The target was the bacterial ribonuclease P protein component: MSQIVTLKKNYQFRRVFRYGQSYATKYIVLFVLENSLNINRVGFSVGKKVGNSVTRNRVKRLLREVYRLNNPNMMQGYDLILLARFRADELDYHKCQREFIRLTKKSKLLQKNVI

The starting binder was this nanobody, numbered sequentially along its chain: EVQLVESGGGLVQPGGSLTLSCAASGFDIGFYYMAWYRQAPGKKRELVAGIVARHITDYMDSVKGRFTISRDNAKNSVYLQMNSLRAEDTAVYYCAATDLSHGDYTYWGQGTLVTVSS

In silico complex, binder last:
């Protein structure tokens, strides 16, 4: 199974929030910051405004799974954050996939030969 | 020491306007989800508006089109412009800062009272 590389440290998140470009849909914000690596690294931010711990864990799993499945078809070399907006409790897999694909198009992270 | 200090609350007639201000110290608001919450007597505290990055804003449905959240990173301050105020907007308004990296820790201000009454 492919593994994803995650942001681990607060300063990594803070740099992406501060200096990254941001793109939004109704449910999700994507932050994008170029890194010096050949890979993408991702952080997930699902706050208490989304719901209780069961809801937050479900939303985080949706974001992680959609990212994992789509990352191989994305441009590499970016630190990314997926931030759940306060209505993200309404997400299911299909909505999450649609929102994520929309965000990769807005941010031009979709690889040229994968449309 | 992290501090959030709200100001600008007061008594206003229905249809009136107020601007709330939140001055932050001890941290850079640019790294946080900045928000306004409100709590009316006997009710739970609820999110009114939030802002992350320069332009990404959240609003509860009942205030959309009437309230505007904004921030000024140079002054380390967040604002809530409240127009077309209604009696149901009466509440204590709290500024909040949420660290979105880990833990979802939220800092709270002391609150400022807004009363909408004839």
């Amino acid at each position: 199974m492919s593994q994803i590389v995650t942001l681990k440290k607060n300063y990594q998140f803070r740099r992406v929030f501060r200096y990254g470009q941001s793109y939004a849909t109704k449910y999700i914000v994507l932050f994008v910051l170029e890194n010096s690596l050949n890979i993408n690294r991702v952080g997930f931010s699902v706050g208490k405004k989304v719901g209780n711990s069961v809801t937050r864990n479900r939303v985080k799993r949706l974001l992680r799974e959609v990212y994992r499945l789509n990352n191989p078809n994305m441009m590499q070399g970016y630190d990314l954050i997926l931030l759940a907006r306060f209505r993200a409790d309404e997400l299911d897999y299909h909505k999450c996939q649609r929102e994520f694909i929309r965000l990769t198009k807005k941010s031009k992270l979709l690889q040229k030969n994968v449309i | 020491e992290v501090q959030l200090v709200e100001s600008g609350g007061g008594l206003v007639q229905p249809g009136g306007s107020l601007t709330l201000s939140c001055a932050a110290s001890g941290f850079d608001i640019g790294f946080y989800y900045m928000a306004w919450y409100r709590q009316a007597p006997g009710k739970k505290r609820e999110l009114v508006a939030g802002i992350v990055a320069r332009h990404i804003t959240d609003y509860m449905d009942s205030v959309k089109g009437r309230f505007t959240i904004s921030r000024d990173n140079a002054k380390n301050s967040v604002y809530l412009q409240m127009n077309s105020l209604r009696a149901e907007d009466t509440a204590v308004y709290y500024c909040a800062a949420t660290d979105l990296s880990h833990g979802d820790y939220t800092y709270w201000g002391q609150g400022t009272l807004v009363t909408v009454s004839s």

All structures and outcomes described here were computed, so they are predictions that no measurement has checked.

The first step made two edits to the binder, D58S and H102N. D58 had formed a salt bridge with target R85 and rested against target F86, while H102 lay against target N10 and F13. The calculation strongly disfavored the pair, and the start remained the parent sequence. Both new side chains only grazed the target, and binder L47 lost contact with F86. Losing either the charge pair or the histidine ring could have been responsible.

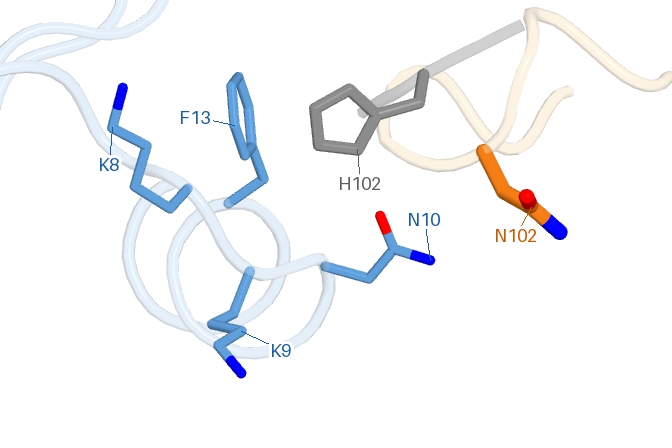
H102N is shown near target K8, K9, N10 and F13, with the old side chain gray, the new one orange and target residues blue. Dashes in these pictures mark polar contacts in a single prediction; the discussion ignores those that don't recur across predictions.

Next, F31G removed a CDR1 ring that had leaned on target R14 and R18. This was predicted to be tolerated, with no real change, and was not kept. G31 scarcely reached the target, but binder Y32 gained contact with R14, perhaps making up for the missing ring.

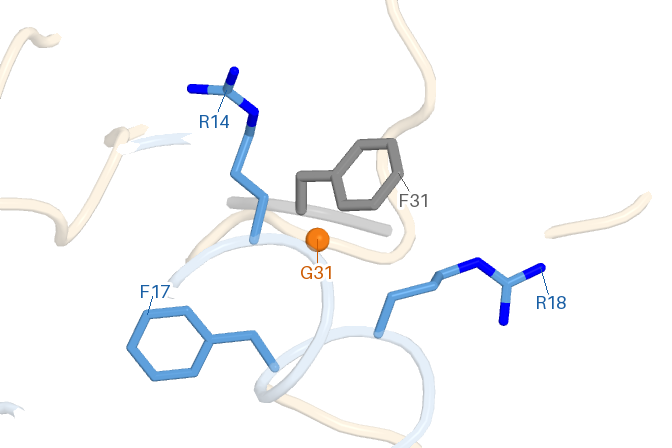
Binder edit F31G is shown with target R14, F17 and R18.

Y33W and Y59P came together. Binder Y33 had lain against target K49, and Y59, in CDR2, had just brushed target F86. The modelled interface deteriorated, so both edits were dropped. W33 and P59 made the same contacts as before, which left the result unexplained, although proline can strain a backbone.

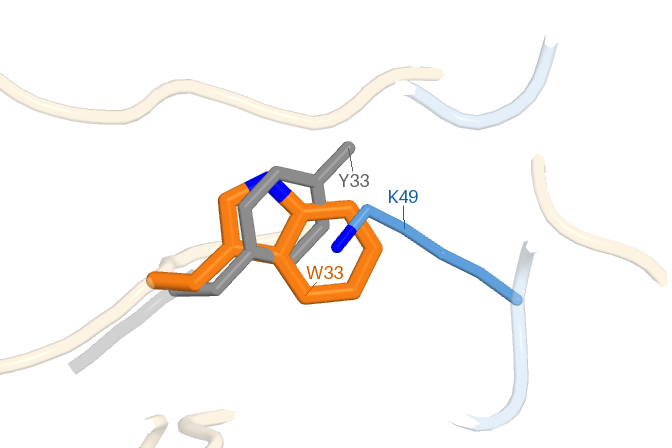
Y33W is shown beside target K49.

In CDR3, D99E lengthened an acid that formed a salt bridge with target R14, and G103T replaced a glycine with no stable target contact. The calculation favored this variant, which became the parent sequence. E99 kept the bridge, and T103 still had no steady partner. Nearby, binder D104 gained hydrogen bonds to target S45 and the V46 backbone, though some packing was lost elsewhere. The loop may have settled differently, but neither edit could be credited alone.

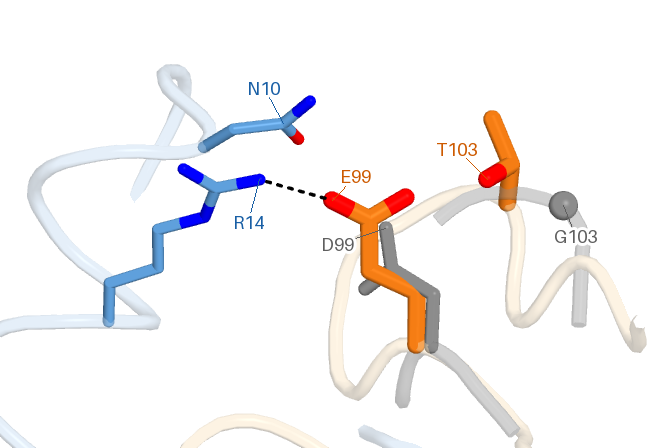
D99E and G103T are shown with target N10 and R14.

T98E changed another CDR3 residue that had no lasting contact with the target. It was predicted to be advantageous and was carried forward. E98 formed a salt bridge with target K49 and hydrogen bonds to the backbone of target G47 and K48, while binder L100 gained contact with target F31 and L83. Glutamate probably supplied both the reach and the negative charge to engage this lysine-rich stretch.

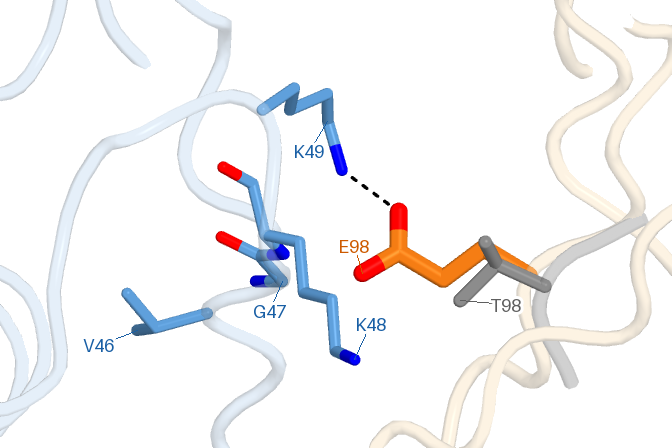
T98E is shown with target V46, G47, K48 and K49.

The following step paired F31L with E98Y. Binder F31 now rested on target F17 and R18, and E98 held the target's G47 to K49 stretch. The pair was disfavored and set aside. L31 preserved the ring's contacts, whereas Y98 merely lay against K49, without the salt bridge or backbone hydrogen bonds. That made position 98 the likelier cause.

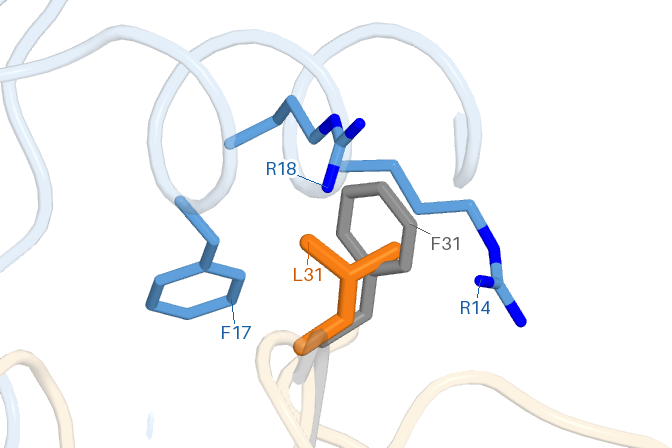
Binder edit F31L is shown near target R14, F17 and R18.

Y59I replaced a tyrosine that only skimmed target F86 and R87. The calculation was essentially indifferent, and the parent sequence stood. I59 remained at the edge of F86, while other contacts came and went. This side chain appeared to contribute little, a useful guide for reading paired edits.

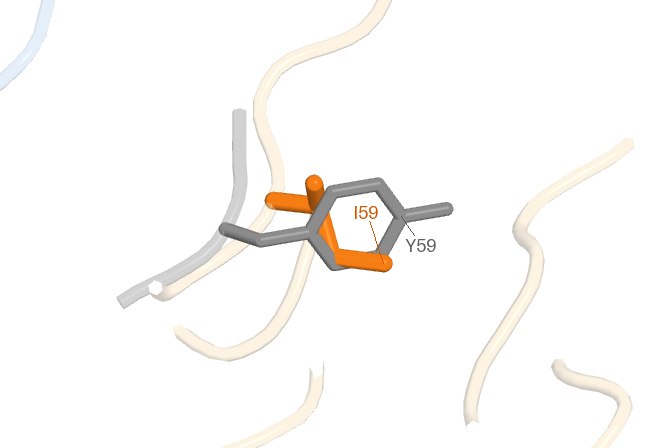
Y59I is shown with no target residue close enough to be drawn.

D58Q and Y59F altered the aspartate that paired with target R85 and touched target F86, along with the peripheral tyrosine beside it. The modelled interface deteriorated sharply, and neither was retained. Q58 lay against both target residues but made no salt bridge, and F59 stayed marginal. Since position 59 had tolerated isoleucine, the lost charge at 58 was the more plausible cause.

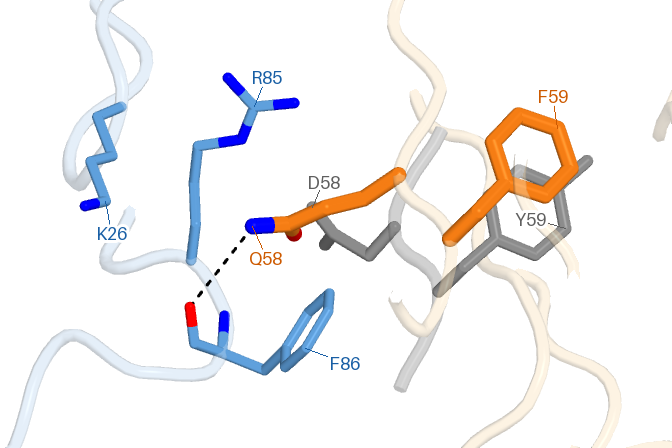
D58Q and Y59F are shown with target K26, R85 and F86.

Y59T changed that peripheral tyrosine again, this time alongside L100H. Binder L100 had sat in a hydrophobic patch formed by target F17, F31 and L83. The combination was predicted to be damaging and was discarded. T59 hardly met the target, while H100 gained a hydrogen bond to target S45 but lost target F31. A polar ring probably suited this greasy patch less well than leucine.

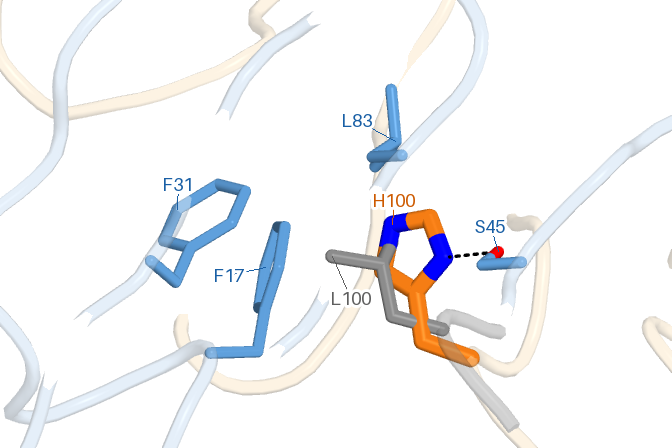
L100H is shown among target F17, F31, S45 and L83.

E98W, made alone, replaced the glutamate that bridged to target K49 and bonded to the neighboring backbone. The calculation disfavored it heavily, so E98 stayed. Tryptophan touched target G47, K49 and L83 but made none of those polar interactions, and binder L100 lost contact with target F31 and L83. Bulk apparently could not substitute for a well-placed carboxylate, and it may have crowded the leucine.

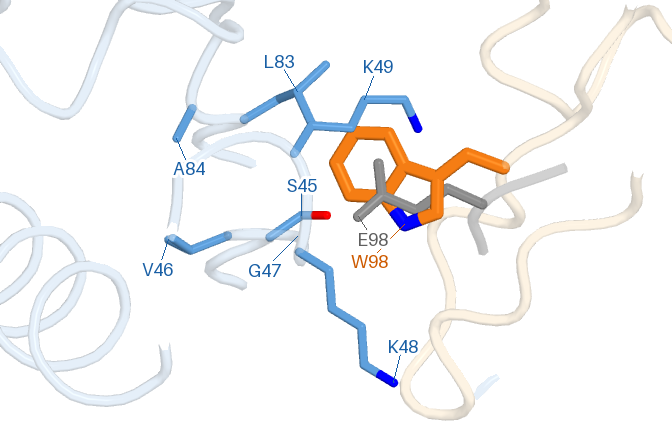
E98W is shown with target S45 through K49, L83 and A84.

Y32D and V52W followed. Binder Y32 had hydrogen-bonded to target R14, and V52 had nestled against target F17 and L83. The predicted damage was large, leaving the parent sequence unchanged. Yet D32 formed a salt bridge with R14, and W52 kept the valine's partners while adding target K49. Binder L100 lost target F31 and binder D104 lost target G47, so the large ring may have disturbed CDR3, although its effect was not isolated.

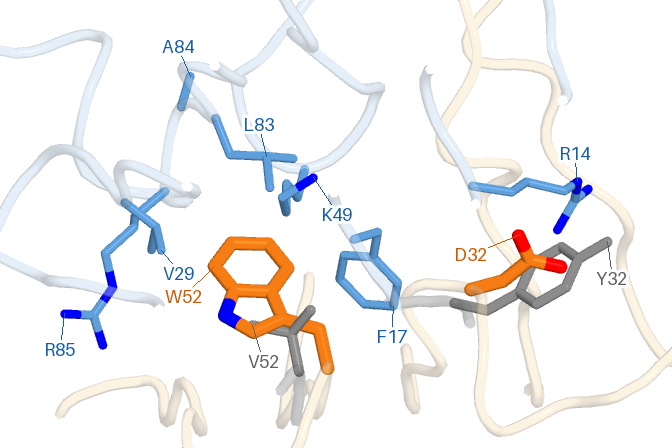
V52W and Y32D are shown with target residues including R14, F17, K49 and L83.

Another step combined F31Q with D104V. Binder F31 had contacted target F17 and R18, while D104 ran along target S45 to G47, hydrogen-bonding to S45 and the V46 backbone. The pair was predicted to be tolerated but brought no gain, and it was not adopted. Both new residues kept the packing, though V104 gave up the hydrogen bonds. Those bonds seemed dispensable in this setting.

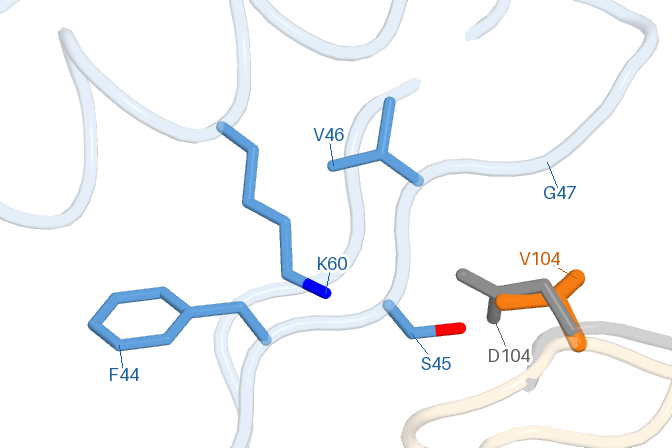
D104V is shown with target F44, S45, V46, G47 and K60.

Y32K and Y33R replaced the CDR1 tyrosines that had bonded to target R14 and leaned on target K49, respectively. The modelled interface deteriorated greatly, and the variant was dropped. K32 now sat close to R14, and R33 close to K49 while also reaching target L83. Repulsion between positive charges was the likely reason.

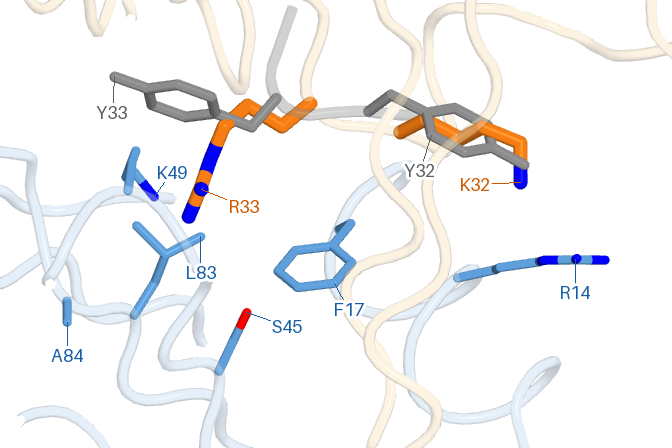
Y33R and Y32K are shown with target residues including R14, K49 and L83.

F31R and D58T changed the binder ring beside target F17 and R18 and the acid paired with target R85. This step was strongly disfavored and was not carried forward. R31 still touched F17 but brought positive charge near target R14 and R18. T58 kept contact with target F86 but offered R85 a hydrogen bond in place of the salt bridge. Both edits plausibly worsened the charge match.

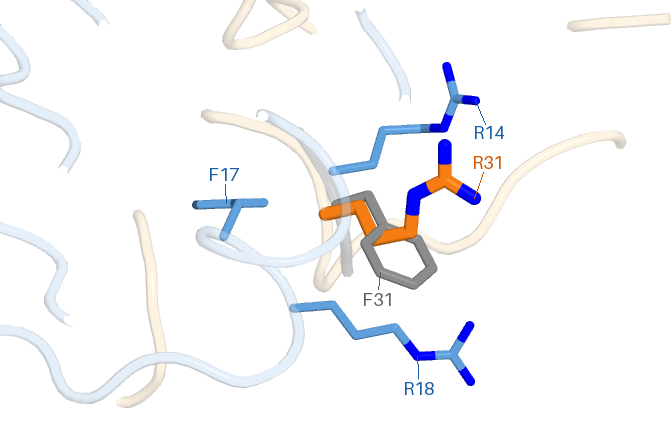
Binder edit F31R is shown beside target R14, F17 and R18.

V52W was then paired with E98Q. The valine had touched target F17 and L83, and the glutamate had engaged target G47 to K49. The pair was predicted to be very damaging, so the parent sequence held. W52 lay against K49 and L83, and Q98 hydrogen-bonded to target S45 and K49 without a salt bridge. Binder L100 again lost target F31. Crowding at 52, lost charge at 98, or both could have accounted for the result.

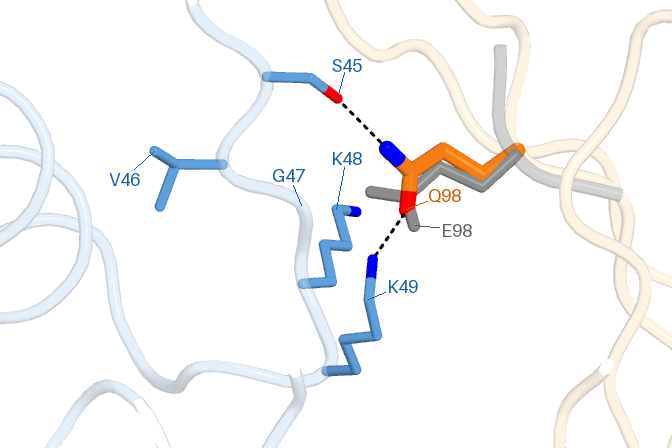
E98Q is shown with target S45 through K49.

F31G returned together with A53G. The binder's F31 had rested on target F17 and R18, and its A53 on the target's own F31. The modelled interface improved, giving a new parent sequence. Both glycines made only glancing contact, but binder V52 reached target F31, binder I56 reached target S22, and the binder's L100 backbone bonded to target S45. Some contacts disappeared, including binder E99's salt bridge with target R14. Smaller, more flexible residues may have let the loops reseat. F31G alone had been neutral, hinting at a role for A53G, but that was in an earlier parent sequence.

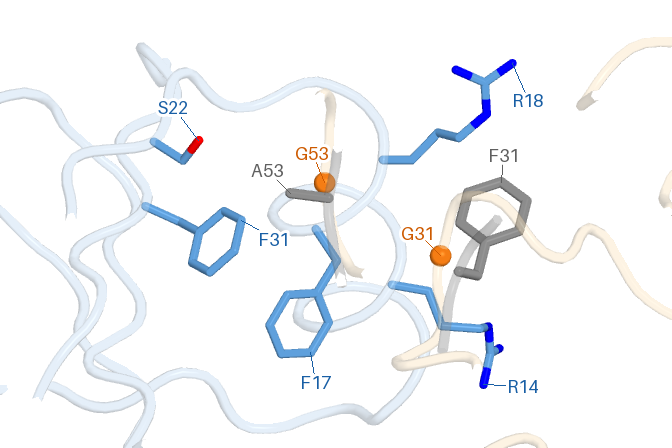
Binder edits F31G and A53G are shown with target R14, F17, R18, S22 and F31.

G30F and D104Q altered two lightly engaged residues: G30 had grazed target F17 and R18, and D104 now only skirted target V46 to K48. The calculation disfavored the pair by a wide margin, and it was set aside. F30 settled against R18, while Q104 stayed marginal. The contacts did not explain so large a loss, though glycine's flexibility or the acid's charge may have mattered.

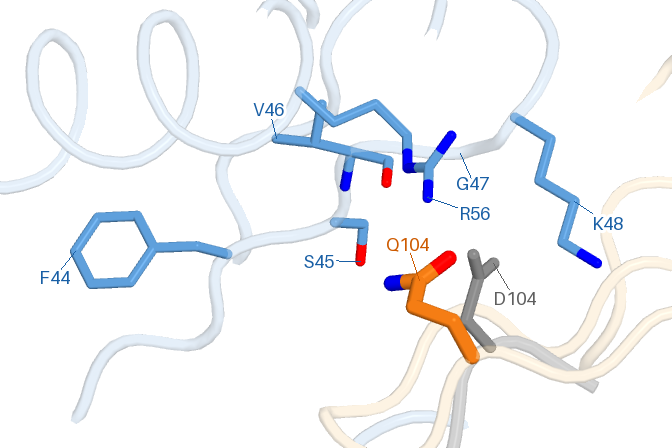
D104Q is shown with target F44 through K48 and R56.

G30Y and Y32Q replaced that same lightly engaged glycine and a tyrosine lying against target R14. The modelled interface deteriorated, and neither edit was kept. Y30 met target R18, but Q32 lost R14, and the contacts recently gained by binder V52, I56 and L100 disappeared. The edits may have undone the loops' new seating.

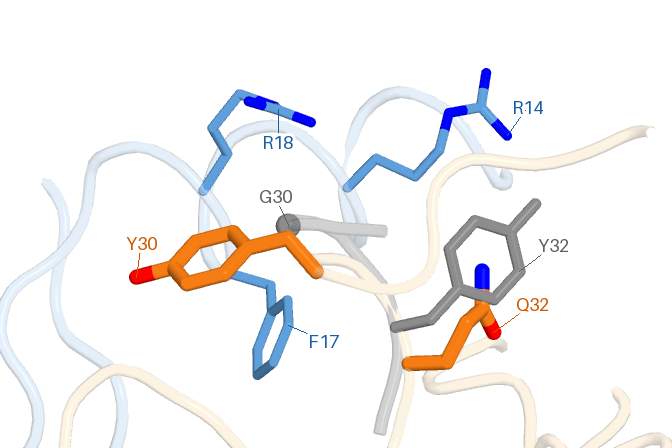
G30Y and Y32Q are shown with target R14, F17 and R18.

The best design overall carried F31G, A53G, T98E, D99E and G103T. The calculation strongly favored it over the start, and its interface was predicted with confidence.

Its sequence was: EVQLVESGGGLVQPGGSLTLSCAASGFDIGGYYMAWYRQAPGKKRELVAGIVGRHITDYMDSVKGRFTISRDNAKNSVYLQMNSLRAEDTAVYYCAAEELSHTDYTYWGQGTLVTVSS

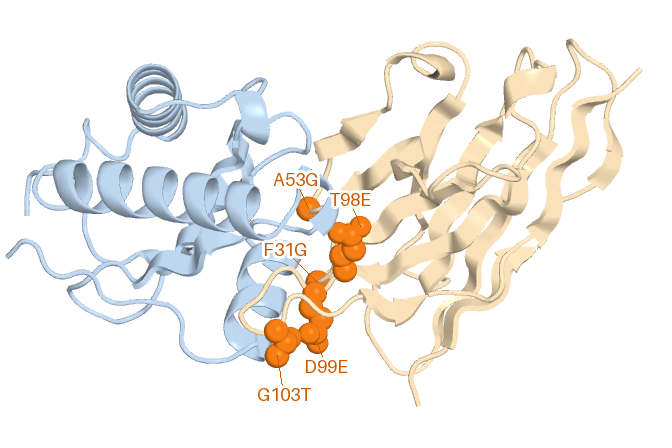
The whole final complex is shown with the target pale blue, the binder pale orange and the side chains that differ from the start as orange spheres.

Against this target, the predictions favored acids facing basic residues around a compact hydrophobic contact. The best-supported acids were binder E98, paired with target K49, and binder D58, paired with target R85. Every variant that replaced either was disfavored, although D58 was never changed alone. Binder D28 and D61 also formed salt bridges, with target R18 and R87, but were not varied.

At the hydrophobic patch around target F17, V29 and F31, the favored design used modest aliphatic side chains at binder V52, I56 and L100, with glycines nearby at 30, 31 and 53. It kept binder Y32 and Y33 against target R14 and K49, and binder S101 and H102 beside target F13, where they combined packing with hydrogen bonds to nearby target residues. Binder position 59 appeared to matter little.

The predictions argued against variants that put positive charge near target R14, R18 or K49, neutralized binder 58 or 98, placed large rings at binder 30, 52 or 98, or made binder 100 polar. Most of these warnings came from paired edits, so they applied more firmly to the combinations than to any single residue.